# Fitting a nanobody to an archaeal winged helix-turn-helix domain

This site poses a mixed chemical problem. Methionine, leucine, isoleucine and tyrosine side chains lie among glutamates, lysine and arginines, so a binder has to cover greasy surface without stranding the charges beside it. The target is an archaeal winged helix-turn-helix domain-containing protein, possibly just one domain of it, and the binder is a nanobody.

Target sequence: MTEELVGYISGNRKREQIIQALSNGALEMSKIAKMARMPKRLAIKLLEDLERKELVKADGETYSLTETGIEIENRIRGM

Starting nanobody: EVQLVESGGGLVQPGGSLRLSCAASDYTISRLHMGWYRQAPGKGREFVAAIFRGGGTLYADSVKGRFTISRDNSKNTVYLQMNSLRAEDTAVYYCAAVRPSNLLEEYWGQGTQVTVSS

Folding the sequences together gives this model.
């Protein structure tokens, strides 16, 4: 399961940028889109996909990594 | 400790369909990431499909459009619907689970044989 999630994130530059942006804490969606240099509509879609895979969680307008998201981000960093 | 039991394997002709089941006990599957892996003779274990606690799915490229993973929380069971089967799909299929809080602790079923042959 872990390797598949690593591949899912690292195989898409935009997914990886979102996960990296959140590595230092929760961010609002607009700031995530700005840091990842993508349109807000794309950021919304990718965040929804990541949330459904339990890699991120939403609290109002902010997003943060879940426990799973943190572990996968750490694995990607160790590559 | 999560215990997983697969069923539904068998012999099927090319182009046929088969549905695998994975019944979990001692833990509620709604709290788990669940998946299917397969191993053909002389090959390593290969990822097939996953369903995450939040309901999202992930598929290996080799099965996209042919296989569907799903779950029924009321039966504590995960399914793999396999359509358009090919000889290359012949393998032992394993159900797997992890807790989102500890991805290194993997739970595995015993496997069920799927054979696709004329």
């Amino acid at each position: 399961m872990t390797e598949e999630l690593v591949g899912y994130i690292s195989g898409n530059r935009k997914r990886e940028q979102i996960i990296q942006a959140l590595s230092n804490g929760a961010l609002e969606m607009s700031k995530i889109a700005k840091m990842a240099r993508m349109p807000k509509r794309l950021a919304i879609k990718l965040l929804e996909d990541l949330e459904r895979k339990e890699l991120v969680k939403a609290d109002g307008e902010t997003y943060s990594l879940t426990e799973t998201g943190i572990e996968i981000e750490n694995r990607i960093r160790g590559m | 400790e999560v215990q997983l039991v697969e069923s539904g394997g068998g012999l099927v002709q090319p182009g046929g369909s088969l549905r695998l089941s994975c019944a979990a006990s001692d833990y509620t599957i709604s709290r788990l990431h669940m998946g299917w892996y397969r191993q053909a003779p002389g090959k390593g274990r290969e990822f097939v499909a996953a369903i995450f606690r939040g309901g999202g799915t992930l598929y290996a490229d080799s099965v996209k459009g042919r296989f569907t993973i799903s779950r029924d929380n009321s039966k504590n069971t995960v399914y793999l619907q396999m359509n358009s089967l090919r000889a290359e799909d012949t393998a032992v299929y394993y159900c797997a689970a992890v807790r989102p809080s500890n991805l290194l602790e993997e739970y595995w079923g015993q496997g069920t044989q799927v054979t696709v042959s004329s």

Numbering runs sequentially along each chain, without an antibody scheme, and residues belong to the binder unless labelled as the target's. Every structure and outcome here is a model's prediction, and none has been measured.

Initially, framework residues Y37 and F47 meet target E4, while CDR1 touches target M1 and E54. CDR2 runs along target R52 through E54, and CDR3 reaches the helix bearing target T68, E71 and I72. Each variant is built on and compared with the best design so far, called the baseline.

## 1. R53->K and L104->D

With R53->K in CDR2 and L104->D in CDR3, computed binding goes up. Lysine keeps the packing and salt bridge that arginine makes with target E54. Leucine only grazes target R75, whereas aspartate pairs with its charge, though it also lies near the negative target E71. The new salt bridge is a plausible cause, but neither edit is tested alone. Both enter the baseline.

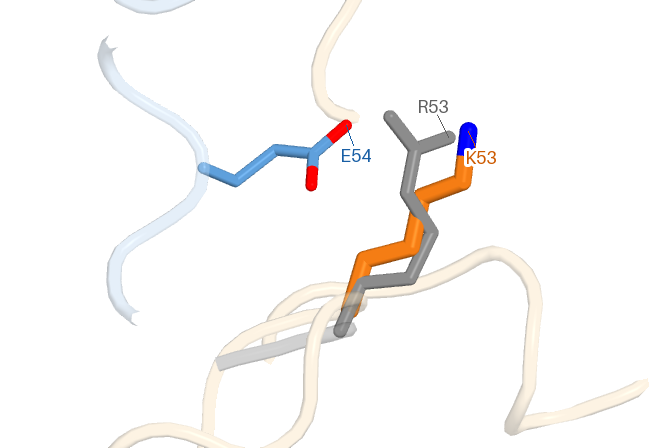
R53->K beside target E54, with the old side chain gray, the new one orange and target residues blue. The close-ups each come from a single predicted structure, whose polar contacts are dashed; a bond that most other predictions lack is treated as absent in the text.

## 2. G54->H and D104->Y

Combining G54->H in CDR2 with D104->Y is predicted to be harmful. H54 rests against target E54 and forms a backbone hydrogen bond to it, but H33 and K53 stop packing there, and G56 loses its backbone bond to target R52. Y104 lies against target R75 without the salt bridge. Either edit could be responsible, and the baseline stays.

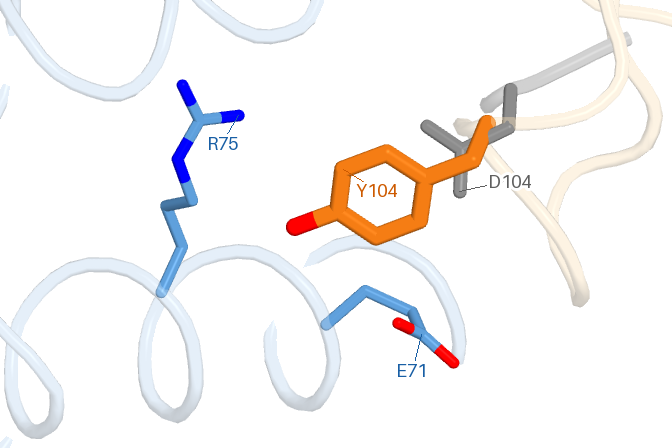
D104->Y with target E71 and R75.

## 3. L58->M and L103->H

The variant carrying L58->M in CDR2 and L103->H in CDR3 is less likely to bind, by the model. In the baseline, L58 packs against target E4 and K53, and L103 against target T2, T68, E71 and I72. The variant cannot be placed reliably. A more flexible methionine or a more polar histidine may fit these surfaces less well, and neither is kept.

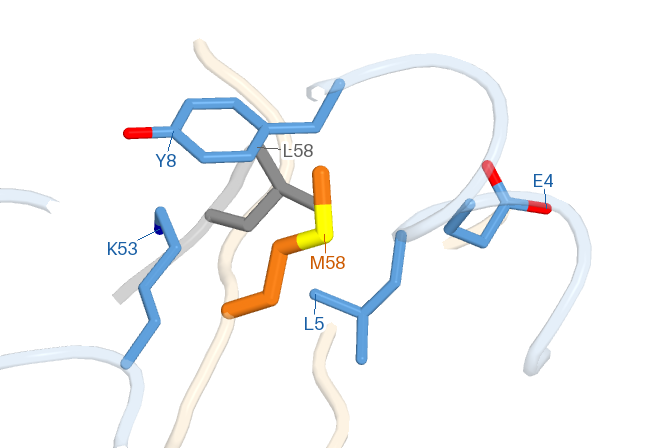
L58->M with target E4, L5, Y8 and K53.

## 4. H33->F

H33->F in CDR1 is expected to hurt. Histidine touches target M1 and E54 and hydrogen-bonds to target T68. Phenylalanine touches the same residues, but its ring has no polar atom to make that bond. The loss may matter in this setting, and the baseline retains histidine.

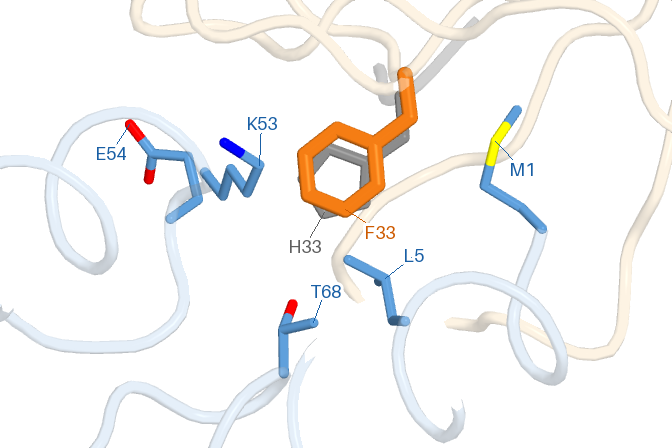
H33->F among target M1, L5, K53, E54 and T68.

## 5. G56->S and L103->F

Predicted affinity decreases with G56->S in CDR2 and L103->F. Serine hydrogen-bonds to target E54 and the backbone of target R52, while phenylalanine keeps leucine's partners. K53 even gains a salt bridge to target E67. However, Y37 lets go of target E4, and H33 of target E54. New polar contacts apparently fail to repay those losses, so the pair is dropped.

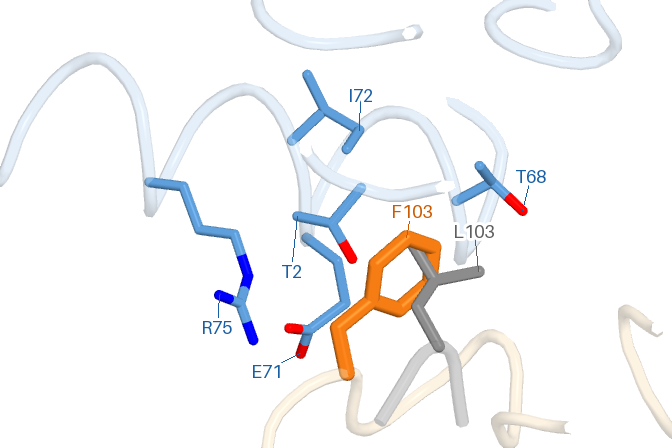
L103->F with target T2, T68, E71, I72 and R75.

## 6. D104->Y

On its own, D104->Y is predicted to be harmless, though no improvement. Tyrosine gives up the salt bridge to target R75, but replaces the like-charge encounter with target E71 by packing and a hydrogen bond. These changes may cancel. The result suggests that variant 2 suffered from H54 or from the combination. D104 stays.

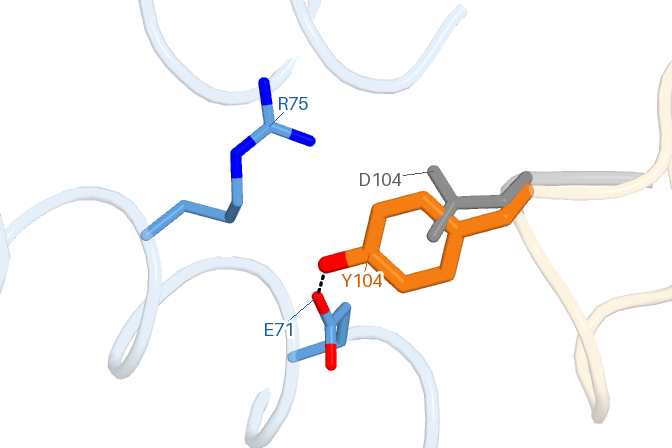
D104->Y near target E71 and R75.

## 7. G55->E

Computed binding goes down with G55->E in CDR2. Like glycine, glutamate only brushes target R52 and forms no salt bridge. Over in CDR3, both P100 and L103 lose contact with target T68. The local contacts do not explain that distant change, and the edit is discarded.

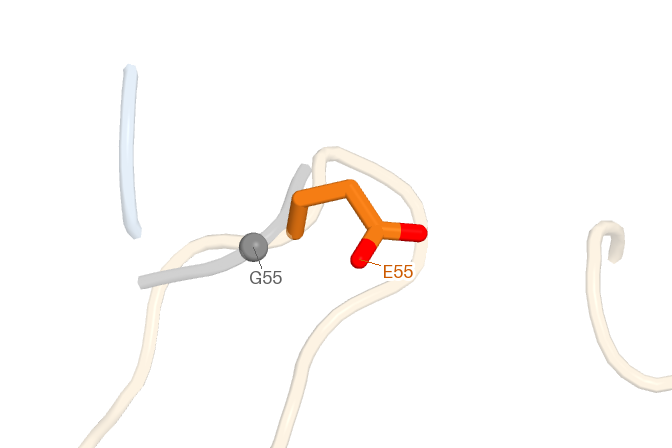
G55->E, with no target residue close enough to draw.

## 8. D104->S

D104->S leaves predicted affinity about where it was. Serine hardly reaches target R75, removing both the salt bridge and the charge conflict with target E71. Meanwhile, G54 gains a backbone bond to target E54, and K53 loses its packing there. Aspartate remains, although its charge seems dispensable in this baseline.

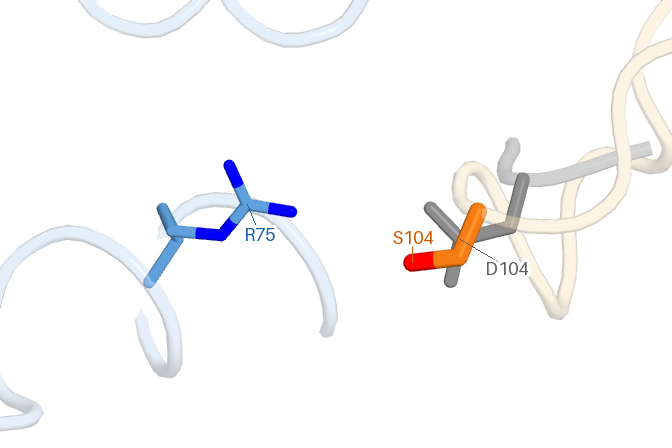
D104->S beside target R75.

## 9. V98->A and S101->A

Together, the CDR3 edits V98->A and S101->A are expected to make little difference. The shorter A98 nearly loses target M1, while A101 settles against target E67. E106 gains a hydrogen bond to the backbone of target M1, and L103 leaves target T68. Gains and losses appear to balance, and the baseline is unchanged.

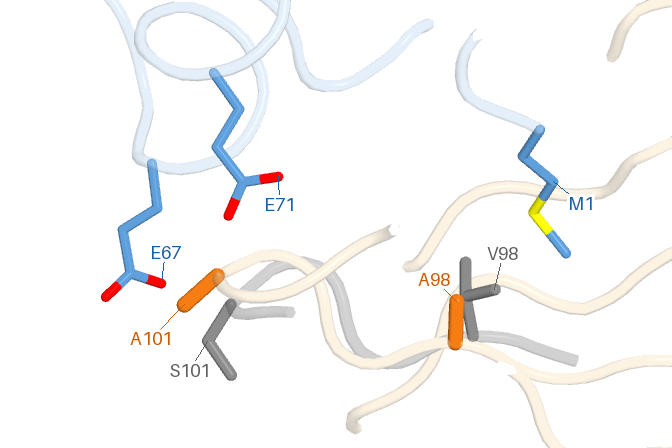
V98->A and S101->A with target M1, E67 and E71.

## 10. G55->L and G56->F

The variant with G55->L and G56->F is about as likely to bind as the baseline, by the model. Leucine finds no lasting partner. Position 56 trades its backbone bond to target R52 for ring packing against target L5, Y8 and K53, while F52 loses target K53. There seems to be room for bulk here without a net benefit, and both glycines stay.

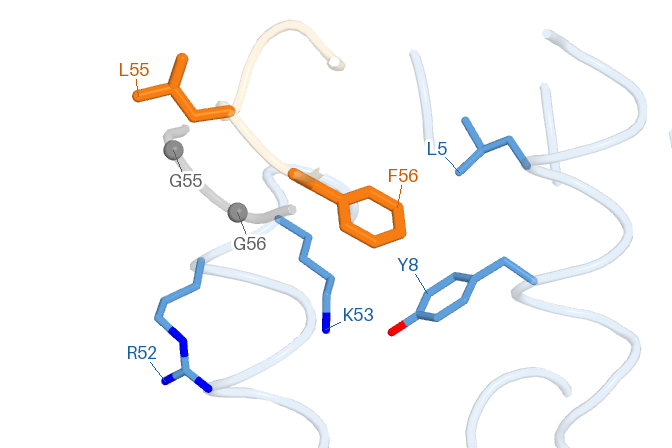
G55->L and G56->F with target L5, Y8, R52 and K53.

## 11. M34->A and V98->F

M34->A in CDR1 together with V98->F is predicted to be very harmful. In the baseline, M34 grazes target M1 and V98 packs against it, but the variant has no dependable docking position. Phenylalanine may crowd the target's methionine, or alanine may leave a cavity, since position 34 usually faces the nanobody core. Both edits are rejected.

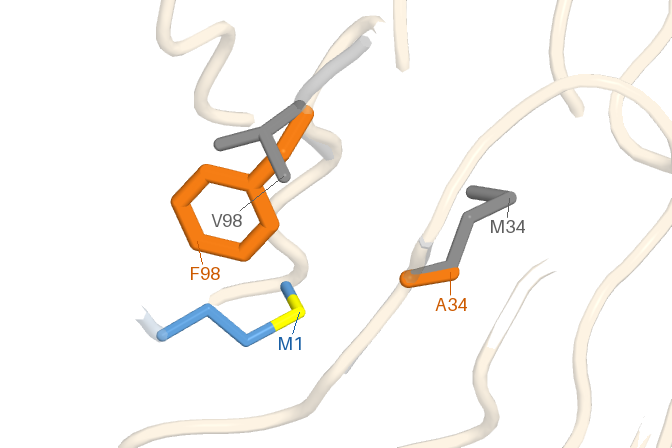
V98->F and M34->A near target M1, with the variant laid onto the earlier design's pose.

## 12. F52->E and G54->Q

Predicted affinity decreases sharply with the CDR2 edits F52->E and G54->Q, and the model settles on no clear complex. The baseline's F52 covers target L5 and K53, while G54 makes little contact. Putting a carboxylate against a leucine is probably costly, though the glutamine could contribute. Neither is carried forward.

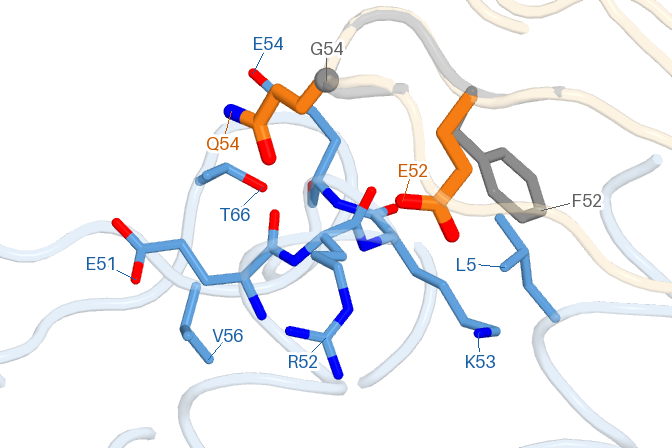
F52->E and G54->Q near target L5, R52, K53 and E54, with the variant laid onto the earlier design's pose.

## 13. V98->Y

V98->Y is expected to hurt. The nanobody docks differently, with tyrosine against target P39 and L42 instead of target M1. Along with variant 11, this suggests that the original arrangement has no room for a ring at position 98. Valine stays.

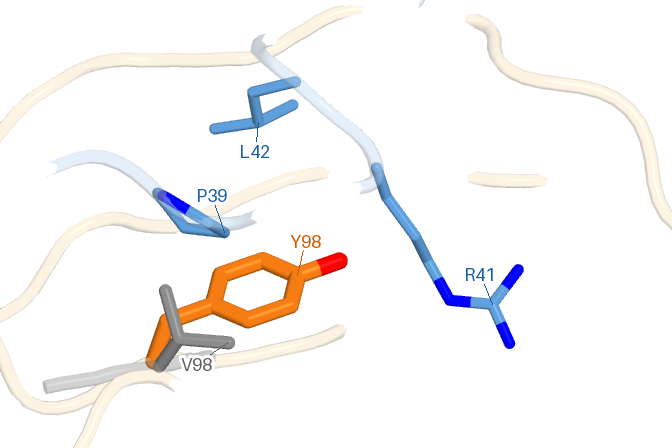
V98->Y with target P39, R41 and L42, with the old binder laid onto the new pose.

## 14. H33->Y and L58->I

Computed binding falls with H33->Y and L58->I, and the variant's placement is uncertain. Tyrosine may be too long for histidine's spot among target M1, E54 and T68, or isoleucine's branching may spoil the fit against target E4 and K53. The effects cannot be separated, and the baseline stands.

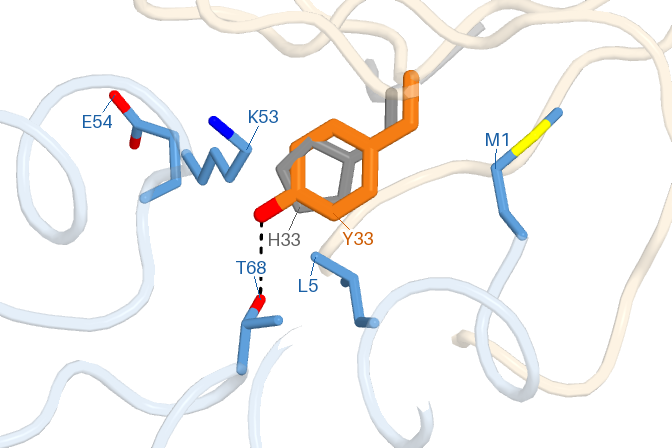
H33->Y with target M1, L5, K53, E54 and T68.

## 15. G35->Y

G35->Y in CDR1 makes the nanobody far less likely to bind, by the model. Glycine just skims target M1, and with tyrosine no convincing complex emerges. The missing side chain probably leaves space that the target's methionine or neighboring binder residues need, so glycine is retained.

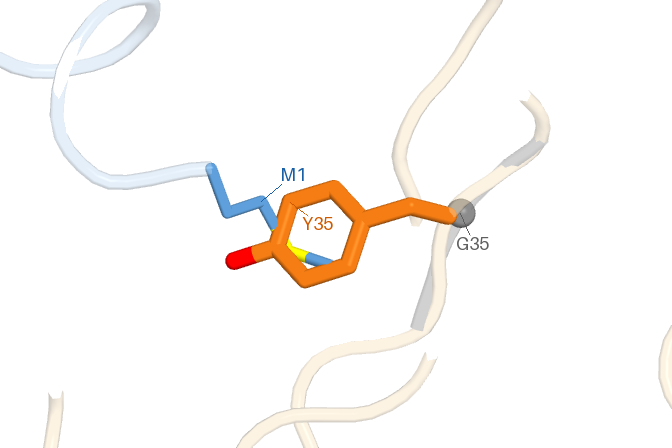
G35->Y near target M1, with the variant laid onto the earlier design's pose.

## 16. H33->F and G54->H

Pairing H33->F with G54->H is predicted to be helpful. F33 packs against target M1, E54 and T68, again without histidine's hydrogen bond. H54 adds packing and a backbone bond to target E54, which also gains contacts from F52 and the K53 backbone. L58 reaches target Y8, while G56 loses its bond to target R52.

Since F33 alone is predicted to hurt, H54 makes the difference here, perhaps by drawing CDR2 around target E54. Its showing in variant 2 suggests that it depends on its partner. Both edits join the baseline.

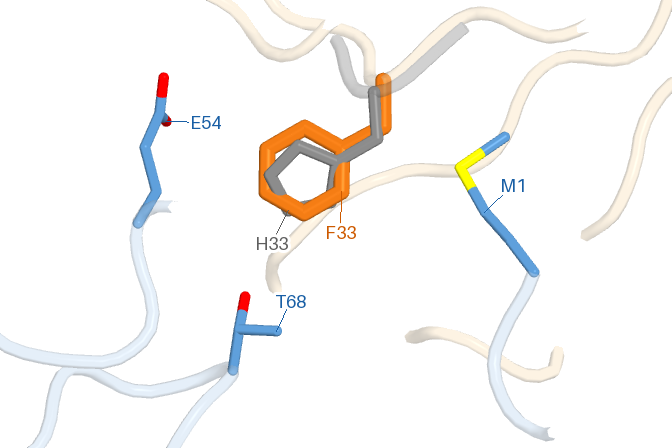
H33->F with target M1, E54 and T68.

## 17. D104->Y

On this baseline, D104->Y causes a large decrease in predicted affinity. Tyrosine hydrogen-bonds to target E71 and touches target R75, but the salt bridge disappears and L103 loses target T2 and I72. The same edit is neutral in variant 6, so its cost depends on context. Here the ring may displace the neighboring leucine, and D104 is kept.

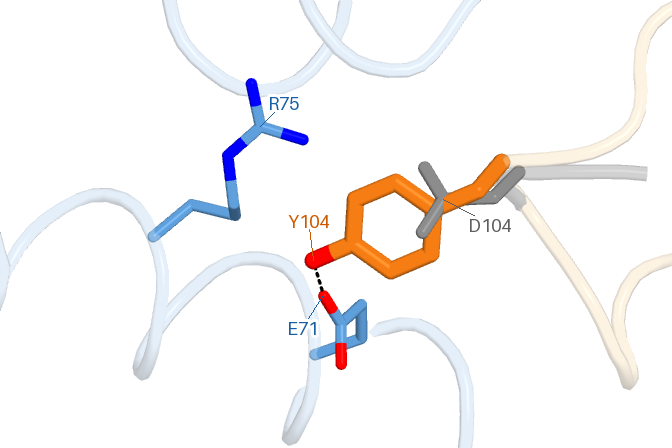
D104->Y alongside target E71 and R75.

## 18. F52->S and G56->D

F52->S with G56->D is expected to hurt badly, and the model finds no trustworthy arrangement. Serine removes the ring covering target L5, K53 and E54, while aspartate adds charge where glycine only skirts target R52. The resemblance to variant 12 points toward F52, although neither variant isolates it. The baseline is unchanged.

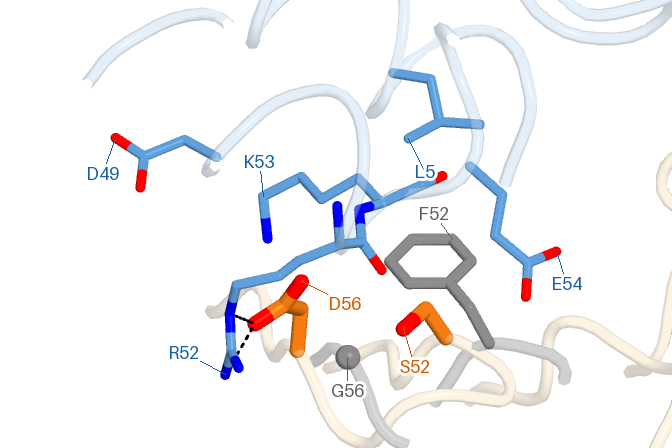
F52->S and G56->D with target L5, D49, R52, K53 and E54.

## 19. K53->R

With K53->R, computed binding goes up. In this baseline, lysine has packing and a backbone bond to target E54 but no salt bridge. Arginine keeps those contacts and restores the charge pair, plausibly through its longer reach and broader charged group. This return to the starting residue is kept, and hints that variant 1 owes its gain to D104.

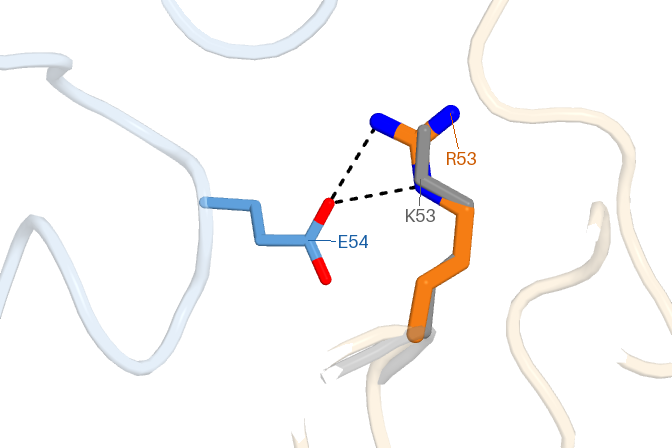
K53->R beside target E54.

## What this target wants

The best design is variant 19: EVQLVESGGGLVQPGGSLRLSCAASDYTISRLFMGWYRQAPGKGREFVAAIFRHGGTLYADSVKGRFTISRDNSKNTVYLQMNSLRAEDTAVYYCAAVRPSNLDEEYWGQGTQVTVSS

It differs from the start by H33->F, G54->H and L104->D. By the model, it is far more likely to bind, and its interface is confidently placed.

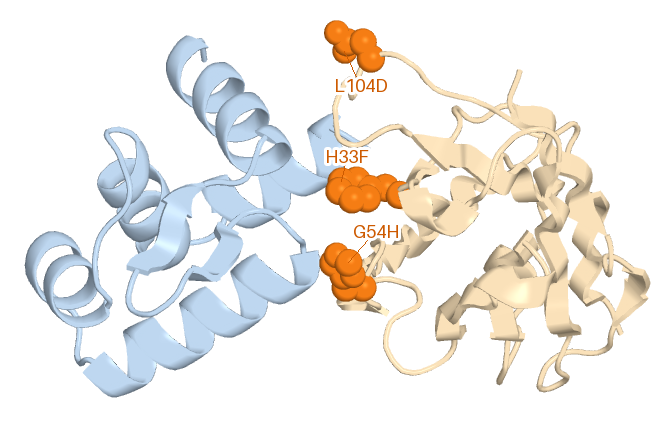
The whole final complex, with the target pale blue, the binder pale orange and side chains that differ from the start as orange spheres.

The predictions favor a close nonpolar fit around target M1, supplied by F33, A50 and V98, with G35 leaving room. Y37 hydrogen-bonds to that methionine's backbone and to target E4, which F47 also touches. Around target E54, they favor F33 and H54 as a pair, plus arginine at 53 for the salt bridge. The backbones of T57 and P100 hold target K53 and T68, respectively.

They also favor keeping an aromatic ring at 52 over target L5, and leucines at 58 and 103 against target Y8 and I72, although these positions are only ever edited alongside others. Aspartate at 104 suits target R75 in the final setting.

The predictions argue against rings at 35 or 98, polar replacements at 52, glutamate at 55, and tyrosine at 104 once F33 and H54 are present.